User: The target is a DinB-like domain-containing protein from Actinomycetota, possibly just one domain of it. What kind of site does it offer an 86-residue minibinder?

Target sequence: MTRDEVLERLQHARALFDRRVRAIPPELFDVPVPGGTKTPKQIVAHVAAYEALIVGRLRNARLGETTLYDRDRAGWEIFNARKWAESASADPAQVLEDSNRTFTELIHEIVLLHDDELNSATGITKHVDQSWLHGRSLAEMIAIDGFEHYPKHYIQLEKAAAAAPQV

Starting binder: QKKKIIKIFNKKDIENVLKHYEEMKEEAKKNGNESGADDIQDQIETFKEGDPEIKLLLYLEFLIQHNQPDKSIKKVRKLLKEVEKE

The predicted pose of the binder on its target:
């Protein structure tokens, strides 16, 4: 994948995610999604947490440093459980602000990449934690944790928006 | 376009993916991981209700989490690109 293709797909899939978030009445943002255990607030924070991991990995790799994260060492269940608990008590306005800032930071880090860094172990990619990449390219892992992650939550957010009282 | 997607992702494939999710959920419960079981249940509901693109994305995640061969992962990504051309 080229850098421009990665940027286009991130921006497109995130825009569709954000549209769905904006369709949720504010009074339902911190109410569990129908048929689920998570609130839209928690879903927004969850997506932002995975974006923040990418941002941190790229920033530290640019400094020649490898970042080791619990997501890759302790596994997704422990990481997600911690993030669900943290976001359950988080301020809704702060969660939304952090989400927008984290996505902006992600785009800024991707703009700095070269196509060969995305597709092979060259440049800064040599410093990225190999337990996260697990034999995959940087582009593949940005896809998995980014623009392939956003659509998994579309239906949850749609159900939250549809739960609004009509009266 | 939607006809191509239906042809590729049939009822038996859906049943196989759901069976795998149910097994993962039961394993999480057996290990006392109720938060993980809740997460898997949310994925089951999303998979059942999702359009073909959502189903393929959840299947791709499943293959990755279970360290399936790169050949299988690349096949699913190719199908996703065809769906996205819509």
């Amino acid at each position: 994948m080229t850098r421009d293709e990665v940027l286009e797909r991130l921006q497109h899939a995130r825009a569709l995610f954000d549209r769905r978030v904006r369709a949720i009445p504010p009074e339902l943002f911190d109410v569990p999604v129908p048929g689920g255990t998570k609130t839209p607030k928690q879903i927004v924070a969850h997506v932002a947490a995975y974006e923040a991991l990418i941002v941190g990995r790229l920033r530290n790799a640019r400094l020649g440093e490898t970042t080791l994260y619990d997501r890759d060492r302790a596994g997704w269940e422990i990481f997600n459980a911690r993030k669900w608990a943290e976001s359950a008590s988080a301020d809704p306005a702060q969660v939304l602000e952090d989400s927008n800032r984290t996505f902006t930071e992600l785009i800024h880090e991707i703009v700095l990449l070269h196509d060969d860094e995305l597709n092979s172990a060259t440049g800064i990619t040599k410093h990225v934690d190999q337990s996260w990449l697990h034999g995959r390219s940087l582009a593949e892992m940005i896809a998995i944790d980014g623009f392939e992650h956003y659509p998994k939550h579309y239906i949850q957010l749609e159900k939250a928006a549809a739960a609004a009282p009509q009266v | 376009q939607k006809k191509k997607i239906i042809k590729i992702f049939n009822k038996k494939d859906i049943e196989n993916v759901l069976k795998h999710y149910e097994e993962m959920k039961e394993e999480a419960k057996k290990n006392g991981n109720e938060s993980g079981a809740d997460d898997i249940q949310d994925q089951i509901e999303t998979f059942k209700e999702g359009d073909p693109e959502i189903k393929l994305l959840l299947y791709l995640e499943f293959l990755i989490q279970h360290n399936q061969p790169d050949k299988s992962i690349k096949k699913v990504r190719k199908l996703l690109k065809e769906v996205e051309k819509e």

Model: The site is mostly helical, with some loops, and mixes charged and hydrophobic side chains. All structures and outcomes here are model predictions, untested by experiment. Each variant is compared with the baseline, the best design up to that point.

User: The starting binder has no reliable pose, so no contacts can be assigned. If its Asp38 to Glu and Leu58 to Phe replacements were made, would binding suffer?

Model: No, predicted binding improves greatly, and this becomes the baseline. A defined pose appears, with Phe58 in the binder's fourth helix against target Lys152, and Glu38 in its third grazing target Thr37 and Lys38. An aromatic ring may suit lysine's hydrocarbon stem, but neither replacement can take sole credit.

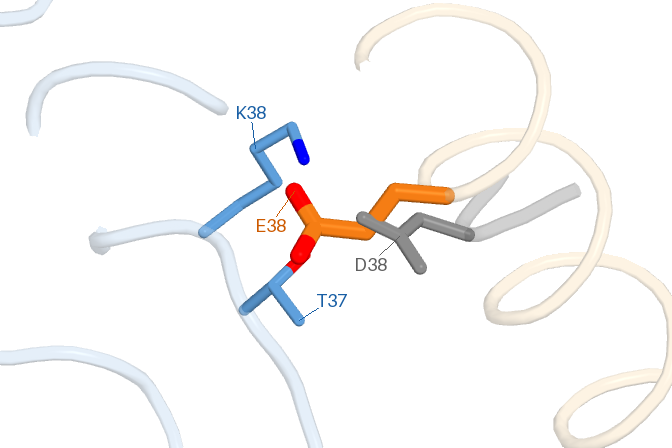
Binder Asp38 to Glu near target Thr37 and Lys38, with the old side chain gray, the new orange and target residues blue. Here and below, any dashes link polar atoms that lie close in one sampled model; a bond that most other predictions lack is treated as absent in the text.

User: Binder Met24 rests on target Trp76, and binder Gln65 brushes Trp76 and His134. True or false: Met24 to Phe with Gln65 to Arg strengthens binding.

Model: False; predicted binding is essentially unchanged, so the baseline stays. Phe24 keeps the Trp76 contact. Arg65 makes a backbone hydrogen bond with target His134 but nears the positive Arg71, so gain and cost may cancel.

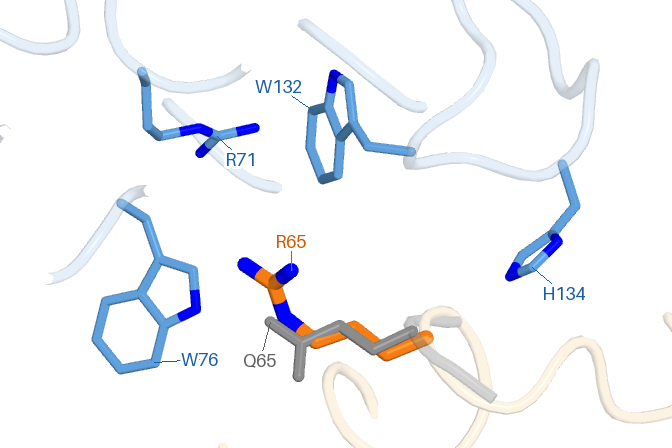
Binder Gln65 to Arg among target Arg71, Trp76, Trp132 and His134.

User: Binder Ile64 lies against target Ile144, and loop residue Glu84 forms a salt bridge with target Arg9. Is the binder improved by Ile64 to Ser with Glu84 to Tyr?

Model: It appears not; modelled binding worsens, and both are dropped. Ser64 makes a backbone hydrogen bond with target Arg136, while Tyr84 meets target Arg9, His12 and the Glu8 backbone. Losing hydrophobic contact with Ile144 is one plausible cost.

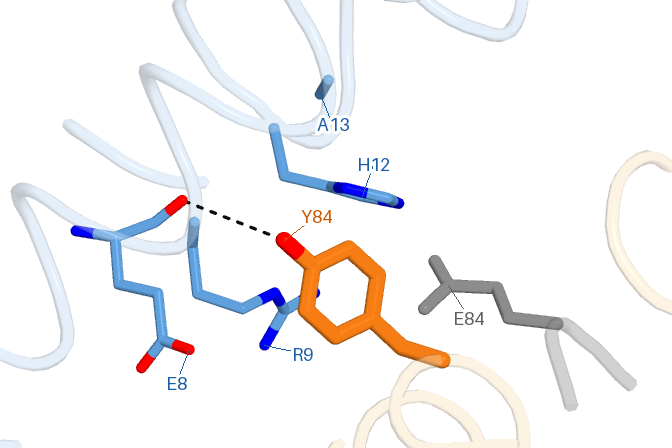
Binder Glu84 to Tyr beside target Glu8, Arg9, His12 and Ala13.

User: Arg77, in the binder's fifth helix, forms salt bridges with target Glu140 and Glu148. I'm considering ordering Arg77 to Lys. Does it bind better or worse?

Model: Worse, by prediction, so arginine stays. Lysine keeps Glu148 but loses Glu140, and binder hydrogen bonds to target Arg136 disappear. Charge alone seems insufficient: arginine's broad guanidinium group can probably span both glutamates where lysine's compact tip cannot.

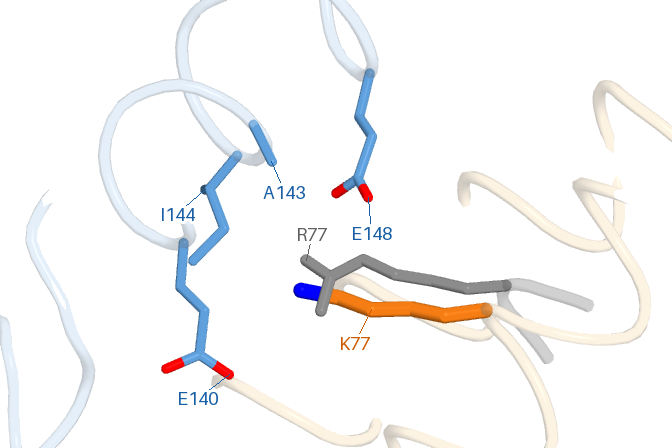
Binder Arg77 to Lys with target Glu140, Ala143, Ile144 and Glu148.

User: Binder Glu53 skims target Pro151, Phe58 contacts Lys152, Arg77 bridges the glutamates, and Lys81 sits near the like-charged Arg9. After Glu53 to Met, Phe58 to Leu, Arg77 to Phe and Lys81 to Gln, does the binder attach better?

Model: No, it is predicted to attach less well, and the set is discarded. The pose shifts. Met53 has no lasting contact, Leu58 still meets target Lys152, and Gln81 grazes Glu140. Phe77 lies on target Glu140 and Ile144 but cannot form salt bridges, which likely contributes.

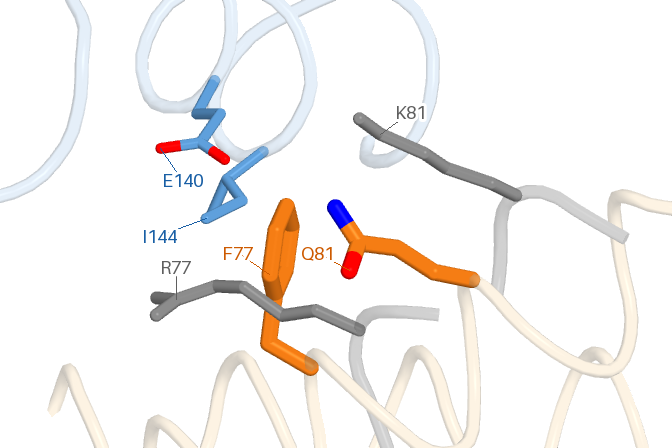
Binder Arg77 to Phe and Lys81 to Gln near target Glu140 and Ile144, with the old binder overlaid on the new pose.

User: Binder Gln43 contacts target Trp76, Ile54 contacts Lys152 and Ile155, Ile64 contacts Ile144, and Gln65 brushes Trp76 and His134. Would binding suffer with Gln43 to His, Ile54 to Arg, Ile64 to Val and Gln65 to Arg?

Model: Yes, severely in the model, which finds no dependable pose. The baseline stands. Arg54 is a suspect, putting positive charge beside target Lys152 in place of a hydrophobic contact, but it is not isolated.

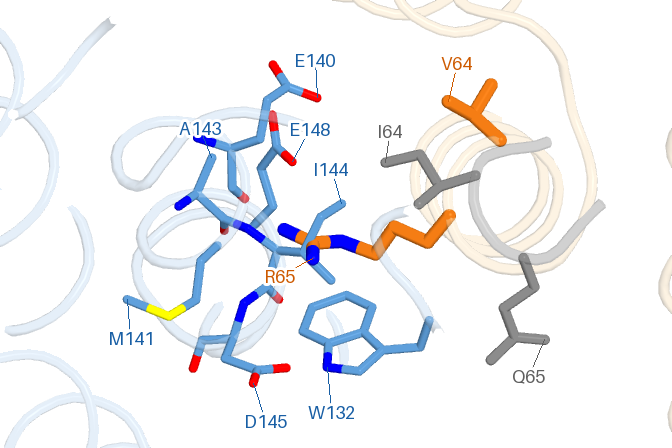
Binder Gln65 to Arg and Ile64 to Val, overlaid on the earlier pose near target Trp132, Glu140, Ile144 and Glu148.

User: Binder Met24 touches target Trp76, and Phe58 touches Lys152. True or false: Met24 to Trp with Phe58 to Asn strengthens binding.

Model: False; computed binding weakens, and neither is kept. Trp24 still meets target Trp76, but Asn58 hardly reaches Lys152. Phenylalanine and leucine both cover that lysine, so a short polar group probably offers too little surface.

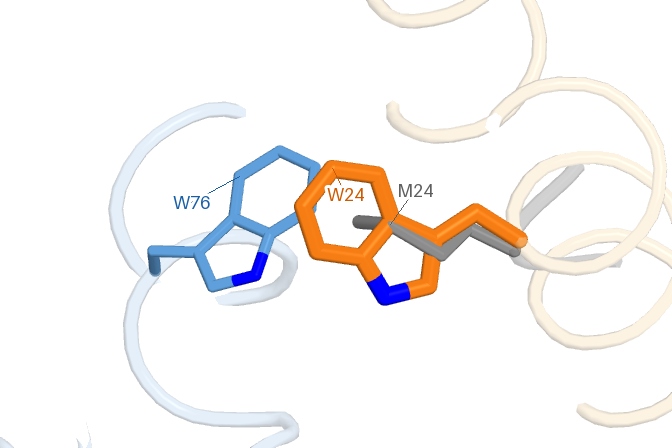
Binder Met24 to Trp beside target Trp76.

User: Binder Glu38 lightly touches target Thr37 and Lys38, while Arg77 pairs with the glutamates. Do Glu38 to Tyr and Arg77 to Tyr improve the binder?

Model: It appears not; predicted binding falls sharply, with no trustworthy pose, so both are rejected. Tyrosine cannot replace arginine's charge, a likely cause, though Tyr38 may contribute.

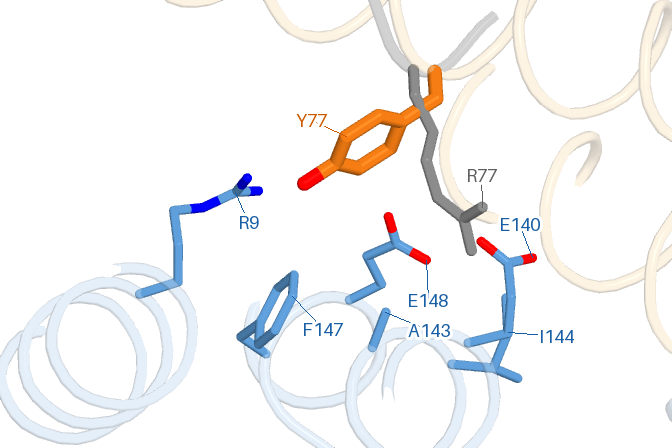
Binder Arg77 to Tyr, overlaid on the earlier pose near target Glu140, Ile144, Phe147 and Glu148.

User: Binder Leu57 nestles against target Glu148, Pro151 and Lys152, with Phe58 also on Lys152 and Glu38 near Lys38. Would an order of Glu38 to Arg, Leu57 to Val and Phe58 to Thr bind better or worse?

Model: Much worse in the prediction, with no settled pose; the baseline remains. Arg38 might repel target Lys38, and Thr58 might cover Lys152 poorly, but the replacements cannot be judged separately here.

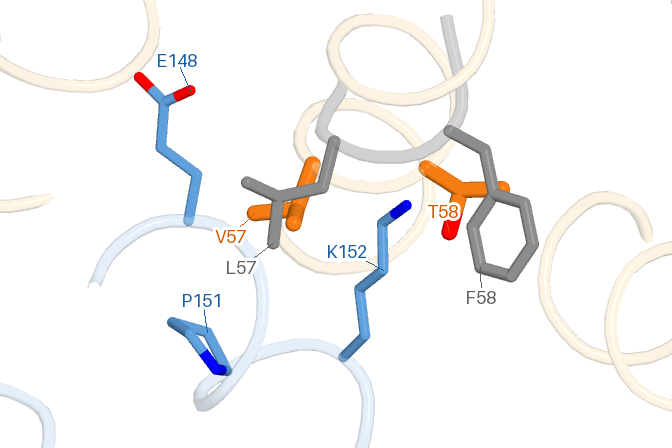
Binder Leu57 to Val and Phe58 to Thr, overlaid on the earlier pose near target Glu148, Pro151 and Lys152.

User: Binder Asn31, in the second helix, has no lasting contact; Ile64 meets target Ile144, and Glu84 pairs with Arg9. After Asn31 to Lys, Ile64 to Val and Glu84 to Arg, does it attach better?

Model: Yes, it is predicted to, and this is the new baseline. Lys31 forms a salt bridge with target Glu77, whose backbone gains a hydrogen bond from binder Asn33. Val64 preserves the Ile144 contact. These may outweigh placing Arg84 near the like-charged target Arg9.

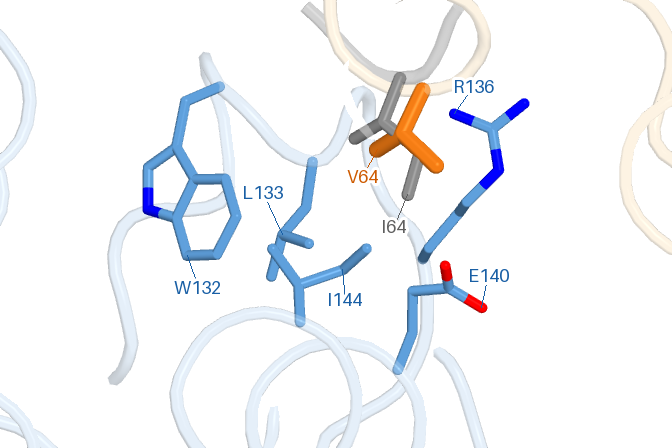
Binder Ile64 to Val among target Trp132, Leu133, Arg136, Glu140 and Ile144.

User: Binder Ser35 grazes target Ala81, Asp42 bonds with Thr37 and Lys38, Val64 meets Ile144, and Gln68 makes a backbone hydrogen bond with Arg136. Would Ser35 to Tyr, Asp42 to Ser, Val64 to Phe and Gln68 to Thr hurt binding?

Model: Yes, predicted binding drops steeply and the pose becomes uncertain, so none is kept. The new rings may crowd the interface, and serine lacks Asp42's charge; the cause is unresolved.

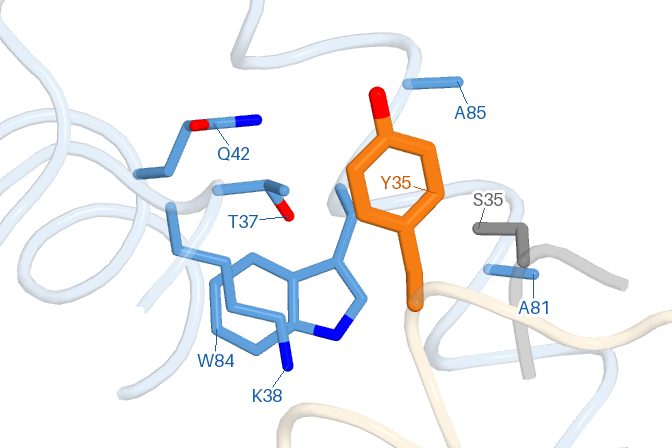
Binder Ser35 to Tyr near target Thr37, Lys38, Ala81 and Trp84.

User: Binder Asp39 hydrogen-bonds to target Asn80 and Trp84, and Glu61 forms a salt bridge with Lys152. True or false: Asp39 to Leu with Glu61 to Ser strengthens binding.

Model: False; modelled binding is far weaker, without a credible pose, and both acids stay. Leucine's side chain cannot hydrogen-bond and serine cannot form a salt bridge, so at least one of these polar anchors probably matters.

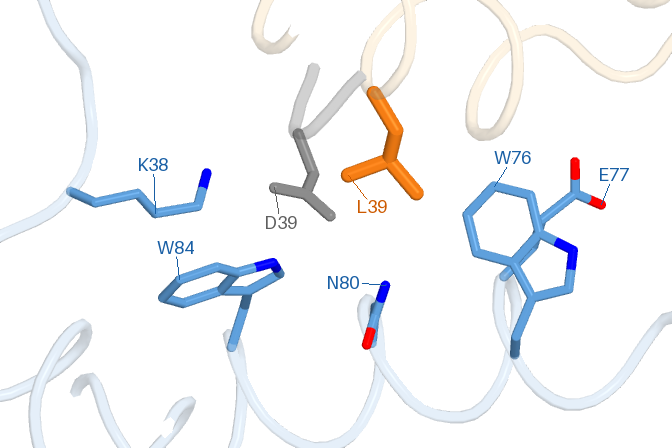
Binder Asp39 to Leu among target Lys38, Trp76, Asn80 and Trp84.

User: Binder Glu38 now rests on target Thr37 and forms a salt bridge with target Lys38. Is the binder improved by Glu38 to Leu?

Model: It appears so in the model, and this becomes the baseline. Leu38 has no lasting target contact, but binder Gln43 gains one with target Trp76, and Ile54 with Ile155. The salt bridge seems dispensable; leucine may help indirectly by stabilizing or repositioning its helix.

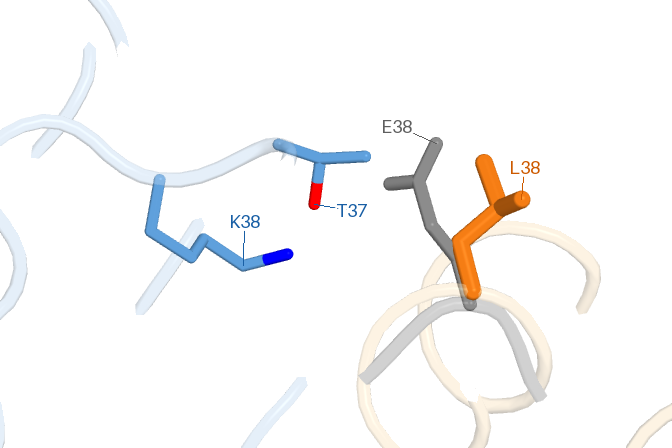
Binder Glu38 to Leu near target Thr37 and Lys38.

User: Ile6, in the binder's first helix, has no steady contact, and Gly36, in its third, skims target Glu77 and Ala81. If I order Ile6 to Glu with Gly36 to Ala, is binding better or worse?

Model: Better, by prediction, and both enter the baseline. Glu6 also lacks a contact, while Ala36 settles against target Glu77. Alanine adds a methyl group and favors helices more than glycine, a plausible explanation, although Glu6 could help indirectly.

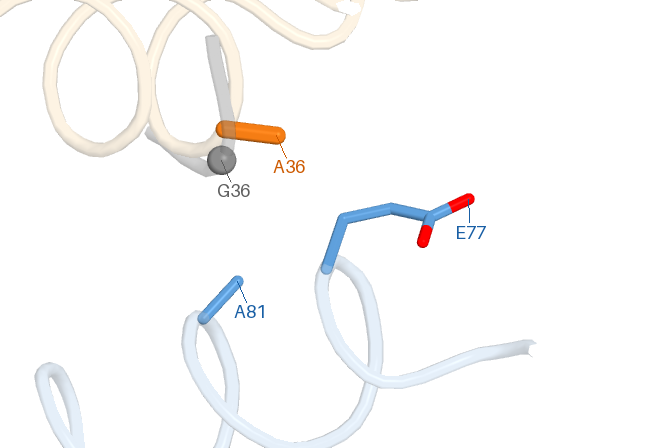
Binder Gly36 to Ala beside target Glu77 and Ala81.

User: Binder Leu57 contacts target Glu148, Pro151 and Lys152; Leu60 contacts Glu148; Gln65 has a backbone hydrogen bond with His134; Lys81 has no steady partner. After Leu57 to Val, Leu60 to Ala, Gln65 to Ile and Lys81 to Val, does it attach better?

Model: Yes, computed binding improves, making this the baseline. Val57 and Ile65 retain those contacts, Ala60 grazes target Ile144 and Glu148, and Val81 meets Arg9. Binder Asp39 gains a salt bridge with target Lys38, while Asp42 loses its hydrogen bonds to Thr37. Smaller side chains may let the helix seat better, and Val57 alone seems unlikely to explain the earlier loss of pose.

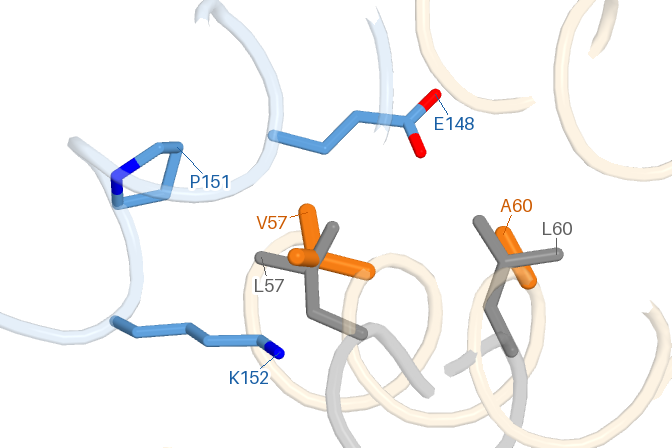
Binder Leu57 to Val and Leu60 to Ala near target Glu148, Pro151 and Lys152.

User: Binder Gln43 now brushes target Lys152 and His153, while loop residue Asn67 touches His134 and hydrogen-bonds to Arg136. Would binding suffer with Gln43 to Tyr and Asn67 to Phe?

Model: Yes, predicted binding suffers greatly, so neither is kept. Tyr43 lies against target Lys152, but Phe67 has no lasting partner, and binder contacts with target Trp132, His134 and Ile144 vanish. That edge of the interface seems to loosen.

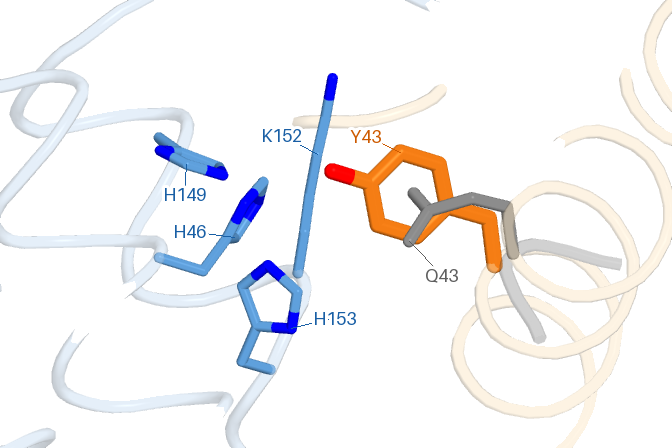
Binder Gln43 to Tyr near target His46, His149, Lys152 and His153.

User: Ile73, in the binder's fifth helix, only grazes target Arg136 and Glu140. True or false: Ile73 to Val strengthens binding.

Model: False; modelled binding weakens, and isoleucine stays. Val73 grazes only target Glu140, while binder Val64 loses Trp132, and Ile65 and Asn67 lose His134. The extra carbon may brace this neighboring region.

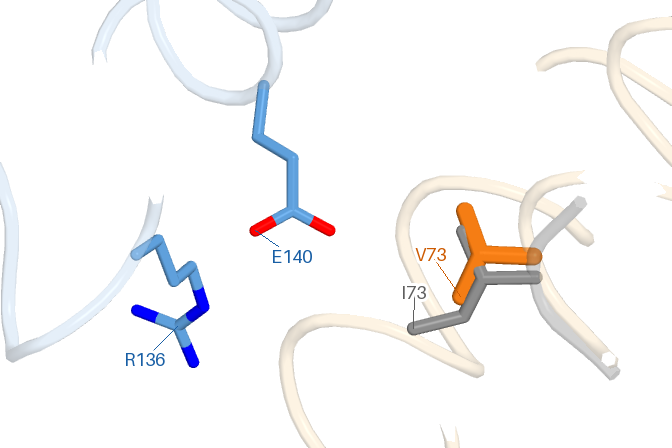
Binder Ile73 to Val beside target Arg136 and Glu140.

User: Binder Arg77 still bridges target Glu140 and Glu148. Is the binder improved by Arg77 to His?

Model: It appears not; predicted binding is far worse, and the baseline holds. His77 touches and hydrogen-bonds to target Glu148, but both salt bridges go, as do binder contacts with Trp132, His134 and Ile144. Shorter and mostly neutral, histidine probably cannot link the glutamates.

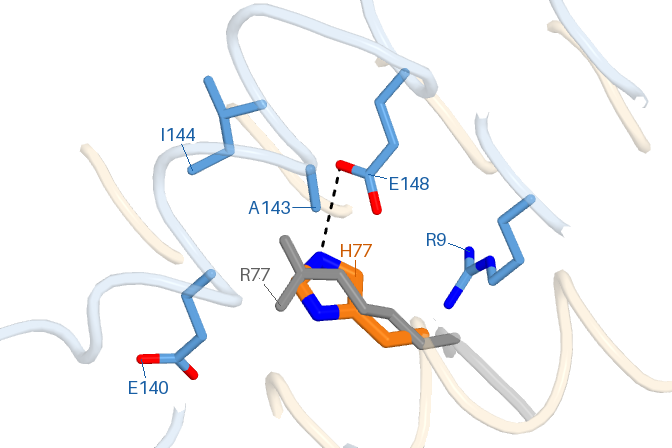
Binder Arg77 to His among target Arg9, Glu140, Ile144 and Glu148.

User: Which design is best overall?

Model: The baseline reached with Val57, Ala60, Ile65 and Val81. It is predicted to bind far better than the start, with a confidently modelled interface.

Final binder: QKKKIEKIFNKKDIENVLKHYEEMKEEAKKKGNESAALDIQDQIETFKEGDPEIKLVFYAEFLVIHNQPDKSIKKVRKLLVEVRKE

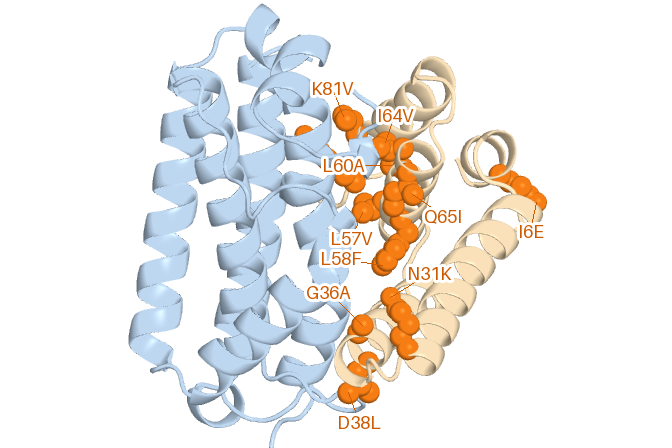
The final complex, with the target pale blue, the binder pale orange and side chains differing from the start as orange spheres.

User: What does this target want from a binder?

Model: The predictions most clearly favor arginine at binder position 77, bridging target Glu140 and Glu148. They also favor hydrophobic residues along the binder's fourth helix: Ile54 on target Ile155, Val57 on Glu148, Pro151 and Lys152, Phe58 on Lys152, and Val64 on Trp132 and Leu133.

Acidic partners appear suited to the target's positive groups, with binder Asp39 at Lys38 and Trp84, and Glu61 at Arg73 and Lys152. The favored design also has small Ala36 against target Trp76 and Glu77, and polar Asn67 at His134 and Arg136. Single replacements support binder Leu38 over glutamate and Ile73 over valine, despite little direct contact.

The predictions argue against replacing Arg77, even with lysine. More tentatively, since those replacements come in groups, they disfavor removing Asp39 and Glu61 together, small polar residues at binder positions 58 or 64, and aromatic rings at 43 and 67 together.